# An antibody Fv against the sulfur carrier subunit of molybdopterin synthase

The surface covered by the binder ran from a patch of hydrophobic strand and loop residues, past several charged side chains, to the target's C-terminal tail. The target was the molybdopterin synthase sulfur carrier subunit from Micrococcales, and the binder was an antibody Fv with a heavy chain (HC) and a light chain (LC). Nothing was measured: all structures and outcomes here were computed predictions.

Target sequence: MITVRLFAAAADVVGTKQLELHADTVADVVTQLSDARTSADVISRCSFLVDGARATEQTALQPGATVDVLPPFAGG

Starting design: VH: EVQLVQSGAEVKKPGASVKVSCKASGYTFDFYSMHWVRQAPGQGLEWIGGIFPIVGYTIYRRKFQGRVTMTADTSTSTVYMELSSLRSEDTAVYYCARDNGRALDYWGQGTLVTVSS VL: DVQVTQSPSSLSASVGDRVTITCRSSQSVTDKNGYNGLSWYLHKPGKAPQLLIYEASNRASGVPDRFSGSGSGTDFTLTISSLQPEDFATYYCMQSVNGIFTFGQGTKVEIK

The predicted pose of the binder on its target:
Amino acid sequence: MITVRLFAAAADVVGTKQLELHADTVADVVTQLSDARTSADVISRCSFLVDGARATEQTALQPGATVDVLPPFAGG
Amino acid sequence: EVQLVQSGAEVKKPGASVKVSCKASGYTFDFYSMHWVRQAPGQGLEWIGGIFPIVGYTIYRRKFQGRVTMTADTSTSTVYMELSSLRSEDTAVYYCARDNGRALDYWGQGTLVTVSS
Amino acid sequence: DVQVTQSPSSLSASVGDRVTITCRSSQSVTDKNGYNGLSWYLHKPGKAPQLLIYEASNRASGVPDRFSGSGSGTDFTLTISSLQPEDFATYYCMQSVNGIFTFGQGTKVEIK
Repeated sequence: MITVRLFAAAADVVGTKQLELHADTVADVVTQLSDARTSADVISRCSFLVDGARATEQTALQPGATVDVLPPFAGG
Repeated sequence: EVQLVQSGAEVKKPGASVKVSCKASGYTFDFYSMHWVRQAPGQGLEWIGGIFPIVGYTIYRRKFQGRVTMTADTSTSTVYMELSSLRSEDTAVYYCARDNGRALDYWGQGTLVTVSS
Repeated sequence: DVQVTQSPSSLSASVGDRVTITCRSSQSVTDKNGYNGLSWYLHKPGKAPQLLIYEASNRASGVPDRFSGSGSGTDFTLTISSLQPEDFATYYCMQSVNGIFTFGQGTKVEIK
């Protein structure tokens, strides 16, 4: 189980500030958050942290990890 | 209700530093970025930089890079902006503002910083 | 860095007038999905700035419908359909590109 925290516009388009999901990589998280066109647009512009460290979509996730989804400032 | 309450006015000499605080209430502090914007006398608004408080991620406008540091204390819901190597051109009203992910929707009351010899 | 120019820099108007302010950017602020990273603010001396319009055309909560925004790409417009006494202020556009915010120089709307 991975904890995903969503900030600002990312929370708006996904509909929650936090959720739990099963994922092996950050890319798996991105795929699960991008199931609608509007959420895909916003999520595609986000940066990611894994347990507070900068990550890429290729970053592997350990069970119990926290992924922070940070949109760019003011949606840009 | 969302409120951003800033620290009081400061008078500084050139070469000194200033640290302005912005205490937030009425929302989940951790999930929104906070920004600093200033207005010098007779000038327009100028964005300085922003911070995501819970993770400490910052972006600064290039002209302030190396002179500005933004920090946050999530236990008190407070962000800080420290500006060093002050010059007379840094005399301005400094505002904090919340970024709701779409725009700067709530603003603090402003903090006057005066830099004079 | 993106450069943002407002026009006019100042204007004089009477209550009831229609006012149009433009904001031009040196590069497009509309992304590939049509998102516009542009917002409009009202600022009076001694008060904090107030958000009017976000994402080019959406009114912020509590903003009267006499305020409207339009545009995309590099050219954006704020319109006040019928100016009221409380609308005499300085107006700023702000754009966001790659997490960098840039304000226009401001447009001062004064009583005639």

On the target, F7, A8, L49 and L70 made up the hydrophobic patch, R45, R54 and E57 supplied charges, and the tail included P71, P72, F73, A74 and G75. Numbering is sequential along each chain and follows no antibody scheme. Each variant was built on the template, the best design up to that point, and compared with it.

## The CDR3 loops

HC D99V, in CDR-H3, gave a poorer predicted binder than the starting design. The change replaced a carboxylate with a branched hydrocarbon that could form no side-chain hydrogen bonds. Neither the starting design nor this variant could be placed reliably on the target, so no particular contact could be blamed. The template kept its aspartate.

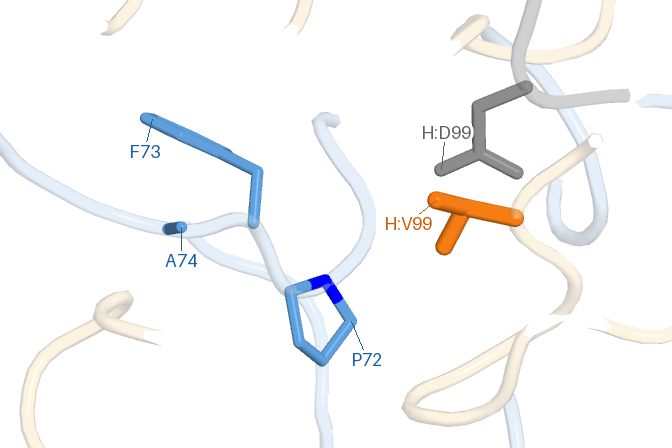
HC D99V is shown with the old side chain in gray, the new one in orange, and target P72, F73 and A74 in blue. Dashes in these pictures mark polar contacts in a single prediction; only those that persist from model to model count as bonds in the text.

LC G99V, in CDR-L3, was computed to be unfavorable and was dropped. The binding geometry stayed uncertain. Glycine can adopt backbone angles that are difficult for valine, so strain in the loop was one possible cause.

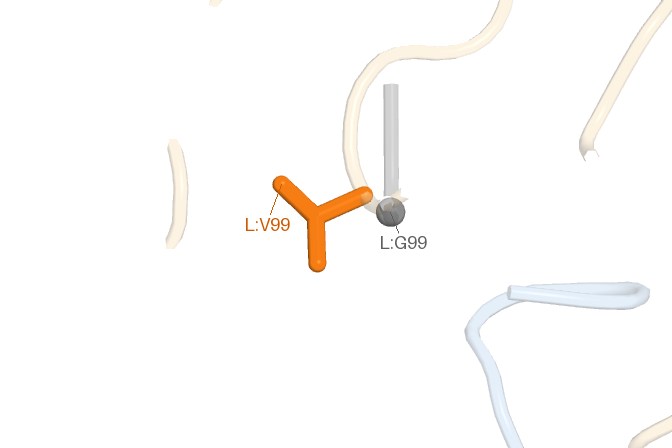
LC G99V is shown with the old binder laid onto the new pose and no target residue near enough to draw.

With LC N98Y, one position earlier in the same loop, the modelled interaction stayed about the same. Exchanging a small amide for a large aromatic ring offered more surface to bury, but the Fv still found no well-defined position on the target. The asparagine was retained.

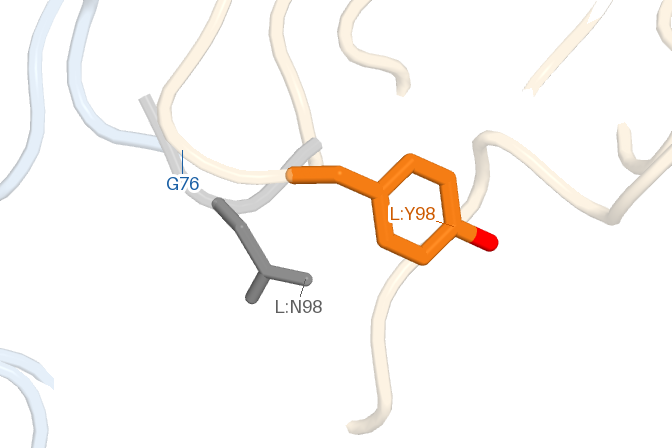
LC N98Y is shown with target G76.

HC N100L, in CDR-H3, was computed to be roughly neutral and was not adopted. Leucine made this polar position hydrophobic, yet the arrangement of the complex remained too doubtful to assign contacts to either residue.

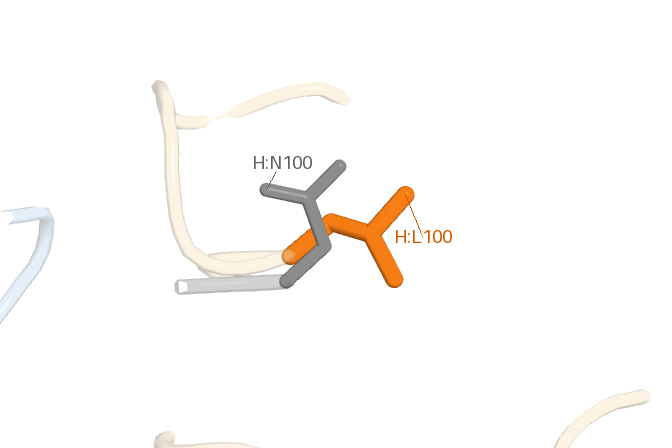
HC N100L is shown in close-up, with no target residue within drawing range.

## Across the heavy-chain loops

HC H35V in CDR-H1 and HC G50W in CDR-H2, made together, weakened the modelled interaction. One change removed an imidazole ring, and the other put a bulky indole where there had been no side chain. Either might have disturbed the packing beneath the loops, but there were no dependable contacts to check this against. Both were discarded.

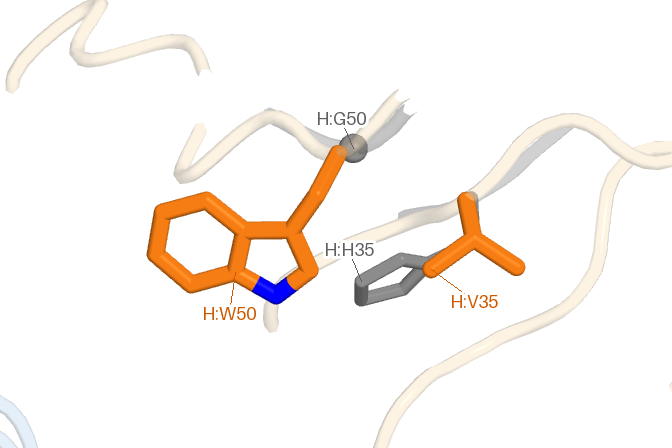
HC G50W and HC H35V are shown with the old binder laid onto the new pose and no target residue close enough to appear.

The variant combining HC D30L in CDR-H1 with HC D99P in CDR-H3 was a poorer predicted binder and was set aside. It lost two negative charges and gained a backbone restraint, while its placement on the target remained unresolved. The result echoed HC D99V, although the accompanying change prevented assigning it to HC position 99 alone.

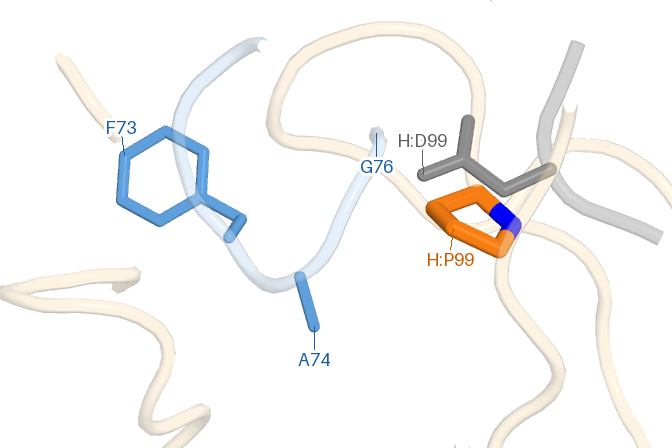
HC D99P is shown with target F73, A74 and G76.

Pairing HC G50F in CDR-H2 with HC G101Y in CDR-H3 was computed to be unfavorable. Aromatic rings in place of two glycines could have crowded the loops or restricted their shapes, though again no trustworthy complex emerged. The starting design remained the template.

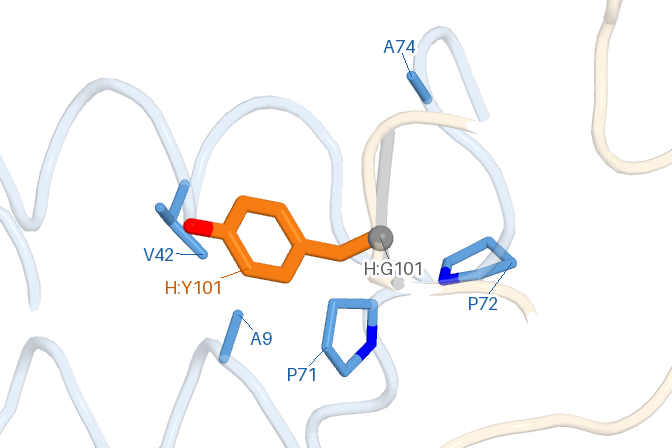
HC G101Y is shown with target A9, V42, P71, P72 and A74, the old binder laid onto the new pose.

## CDR-H2 and the hydrophobic patch

HC I54P made the modelled interaction far stronger. Where the template had lacked a reliable position, this variant settled onto the target with the new CDR-H2 proline against target F7. Proline presents a compact nonpolar ring that sits well on an aromatic face, and it also restricts the backbone. Since isoleucine was already hydrophobic, the gain more likely came from shape or loop conformation than from greasiness. This variant became the template.

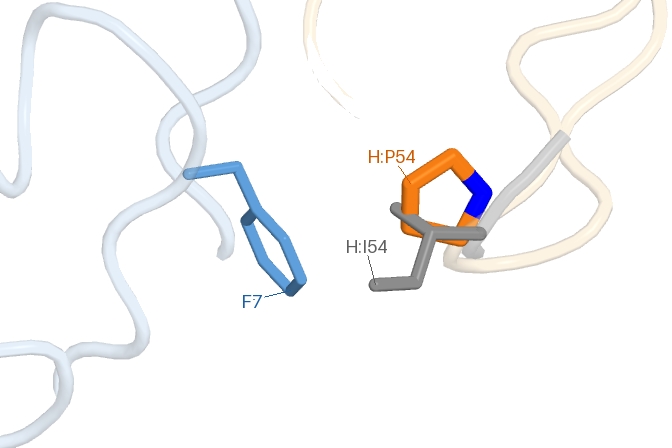
HC I54P is shown with target F7, the old binder laid onto the new pose.

HC Y57N produced a far poorer predicted binder. In the template, this CDR-H2 tyrosine lay against target L49, L70 and F73, linking the strands to the tail. With asparagine, the Fv could no longer be positioned with confidence. A short polar amide presumably could not cover the nonpolar surface that the ring had spanned, and the tyrosine stayed.

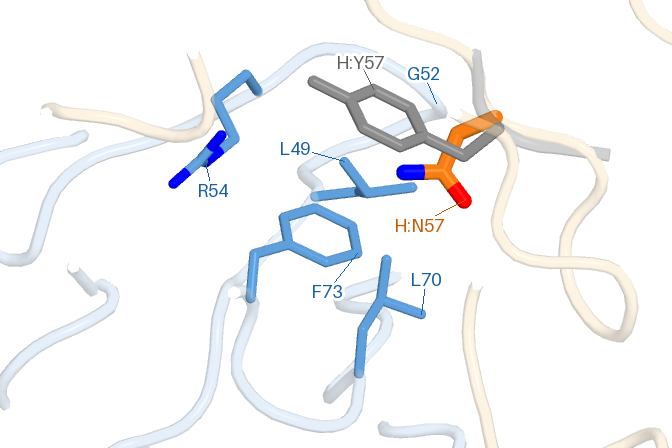
HC Y57N is shown with target L49, G52, R54, L70 and F73, the variant laid onto the earlier design's pose.

## Around the edges of the site

LC S96G, in CDR-L3, was computed to be favorable. Serine and glycine each only grazed target A74 and G75, and elsewhere HC Y57 lost its contact with target L70, so the contacts did not explain the gain. Glycine may have let the loop relax beside the tail. The change joined HC I54P in the template.

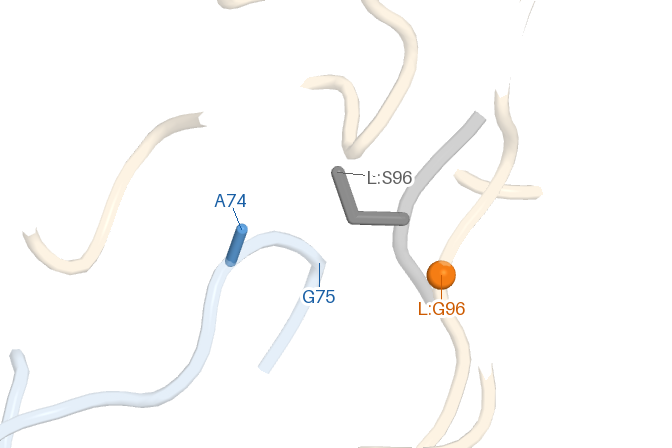
LC S96G is shown with target A74 and G75.

With HC D30T and HC R102K together, the modelled interaction became much weaker. In CDR-H1, HC D30 had made no consistent contact, and threonine merely brushed target F7. In CDR-H3, HC R102 had rested against target R45 despite their shared positive charge; lysine kept the like charge nearby but lost the packing. Elsewhere, HC V55 came away from target F7, and a backbone hydrogen bond between LC N98 and target R54 disappeared.

Arginine's flat guanidinium group can stack on another arginine in a way that lysine cannot, which may have mattered here. The effects of the two changes could not be separated, however, and neither was kept.

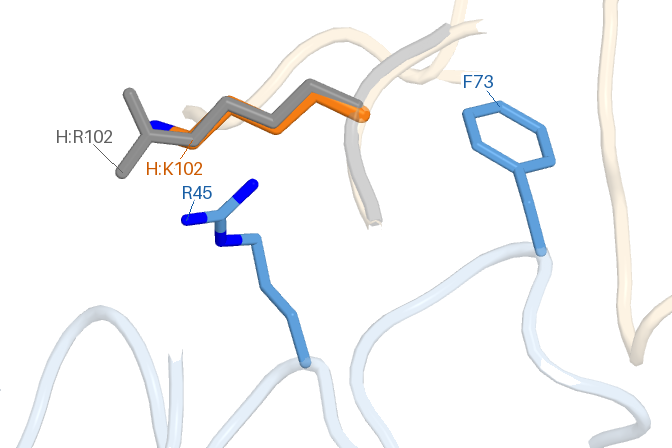
HC R102K is shown with target R45 and F73, the old binder laid onto the new pose.

HC F31D and HC A103P together yielded a far better predicted binder. Locally, little differed: the CDR-H1 aspartate contacted target A8 as phenylalanine had, and the CDR-H3 proline made no lasting contact where alanine had skimmed target A74. The larger shifts were elsewhere. HC H35, F52 and I59 all gained contact with target F73, HC D99 stopped packing against target F73 and A74, and the charge of HC R102 was no longer close to target R45.

A plausible reading was that the loops rearranged, giving target F73 a more suitable pocket of rings and hydrocarbon while easing a charge repulsion. Neither change was tested alone, so the credit belonged to the pair, and both entered the template.

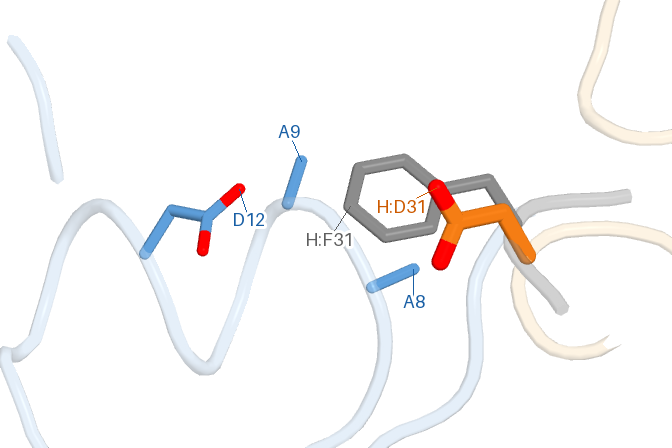
HC F31D is shown with target A8, A9 and D12.

## The residues facing target F73 and F7

HC H35M, in CDR-H1, was computed to be strongly unfavorable. Methionine touched target F73 as histidine had, but the backbone-to-backbone hydrogen bond between LC G99 and target A74 was lost. The flat, polar histidine ring may have held the tail in line with CDR-L3 in a way that a flexible methionine could not. The earlier variant containing HC H35V was consistent with a preference for histidine, although it carried a second change. HC H35 stayed in the template.

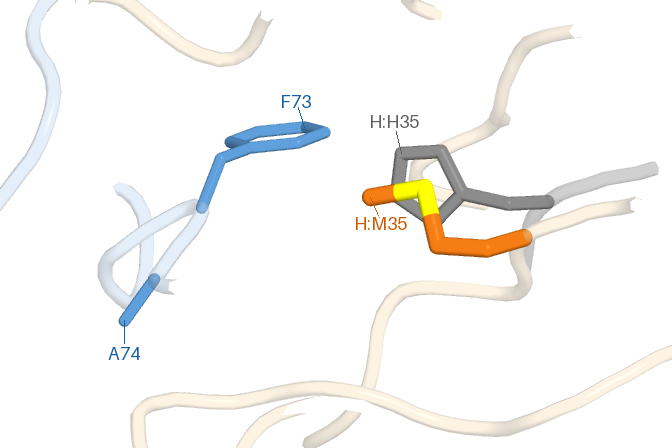
HC H35M is shown with target F73 and A74.

HC V55I, in CDR-H2, left the predicted binding essentially unchanged. Isoleucine preserved valine's contact with target F7 and also reached target D68. In addition, LC Y35 gained packing and a hydrogen bond with target S44, and the backbone of LC V97 bonded to that of target A74. These extra contacts brought no clear computed benefit, for reasons the structure did not reveal, and valine was retained.

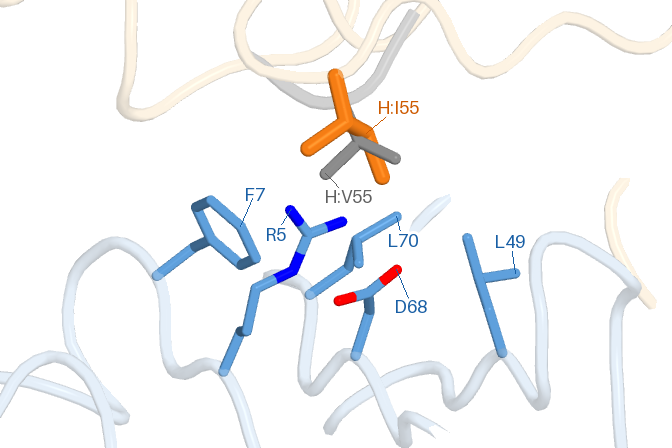
HC V55I is shown with target R5, F7, L49, D68 and L70.

After HC S33G, in CDR-H1, the modelled interaction was about as strong as before. Serine had sat against target F73, whereas glycine hardly reached it, and HC H35 gained a contact with target A74. The loss and the gain may have offset each other, or the serine may simply have contributed little. The template was left as it was.

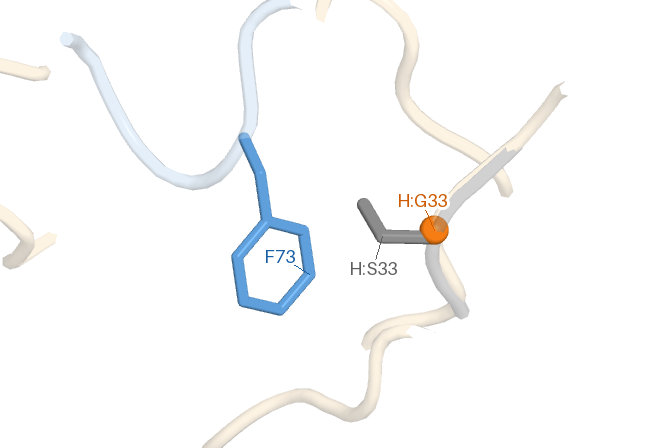
HC S33G is shown with target F73.

HC D99Y, in CDR-H3, weakened the modelled interaction greatly and was rejected. Aspartate had formed a hydrogen bond to the backbone of target A74, while tyrosine instead leaned on target P72 and F73. An extended tail exposes backbone groups that need polar partners when buried, and a short carboxylate probably met that need better than a bulky ring. Valine and proline could not have supplied such a side-chain bond either, although their variants had been too uncertainly placed to confirm that explanation.

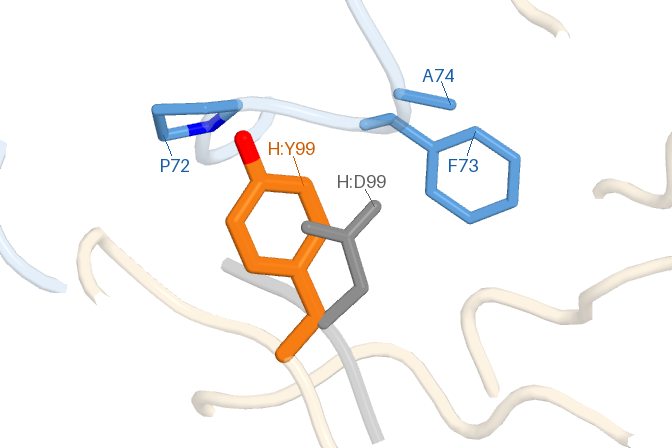
HC D99Y is shown with target P72, F73 and A74.

## The interface as a whole

The best design overall carried HC F31D, HC I54P, HC A103P and LC S96G. It was a far better predicted binder than the starting design, and its interface was modelled with confidence.

Final design: VH: EVQLVQSGAEVKKPGASVKVSCKASGYTFDDYSMHWVRQAPGQGLEWIGGIFPPVGYTIYRRKFQGRVTMTADTSTSTVYMELSSLRSEDTAVYYCARDNGRPLDYWGQGTLVTVSS VL: DVQVTQSPSSLSASVGDRVTITCRSSQSVTDKNGYNGLSWYLHKPGKAPQLLIYEASNRASGVPDRFSGSGSGTDFTLTISSLQPEDFATYYCMQGVNGIFTFGQGTKVEIK

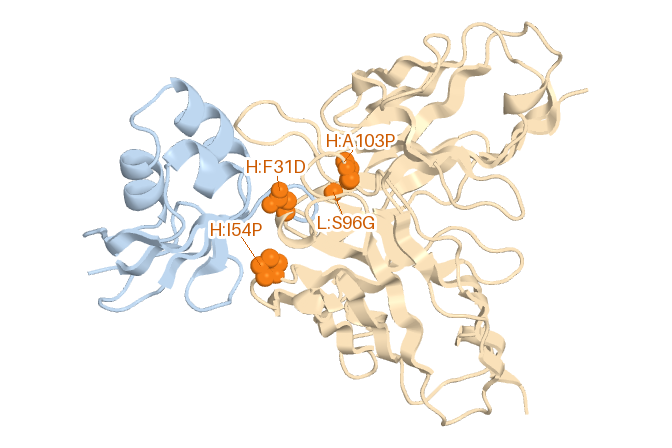
The whole final complex is shown with the target in pale blue, the binder in pale orange, and the side chains that differ from the start as orange spheres.

The predictions favored a binder that enclosed target F73 and covered target F7. HC S33, H35, F52, Y57 and I59 surrounded the former, with HC Y57 extending to target L49 and HC F52 to target L70 and P71. HC F52, P54 and V55 covered target F7, and HC D31 met target A8. The clearest preferences were for proline at HC 54, an aromatic ring at HC 57 and histidine at HC 35. HC 33 tolerated serine or glycine, and HC 55 valine or isoleucine.

Along the tail, the favored design offered hydrogen bonds to the backbone of target A74 from the short HC D99 side chain and the LC G99 backbone, with LC F101 resting against the same alanine. Glycine was preferred to serine nearby at LC 96. The light chain also supplied complementary charges, in salt bridges from LC K32 to target E57 and from LC E55 to target R45, which LC Y35 also contacted. Those three light-chain positions were never varied, so their importance was inferred from the structure alone.

The predictions argued against hydrophobic replacements for HC D99, valine at LC 99, methionine at HC 35 and a small polar residue at HC 57. Aromatic residues at HC 50 and 101, and lysine at HC 102, also appeared in poorer predicted binders, though only alongside other changes. Overall, the computed results favored keeping the rings around target F73 and the polar partners of the tail, and adjusting the surrounding loops with compact residues rather than added bulk.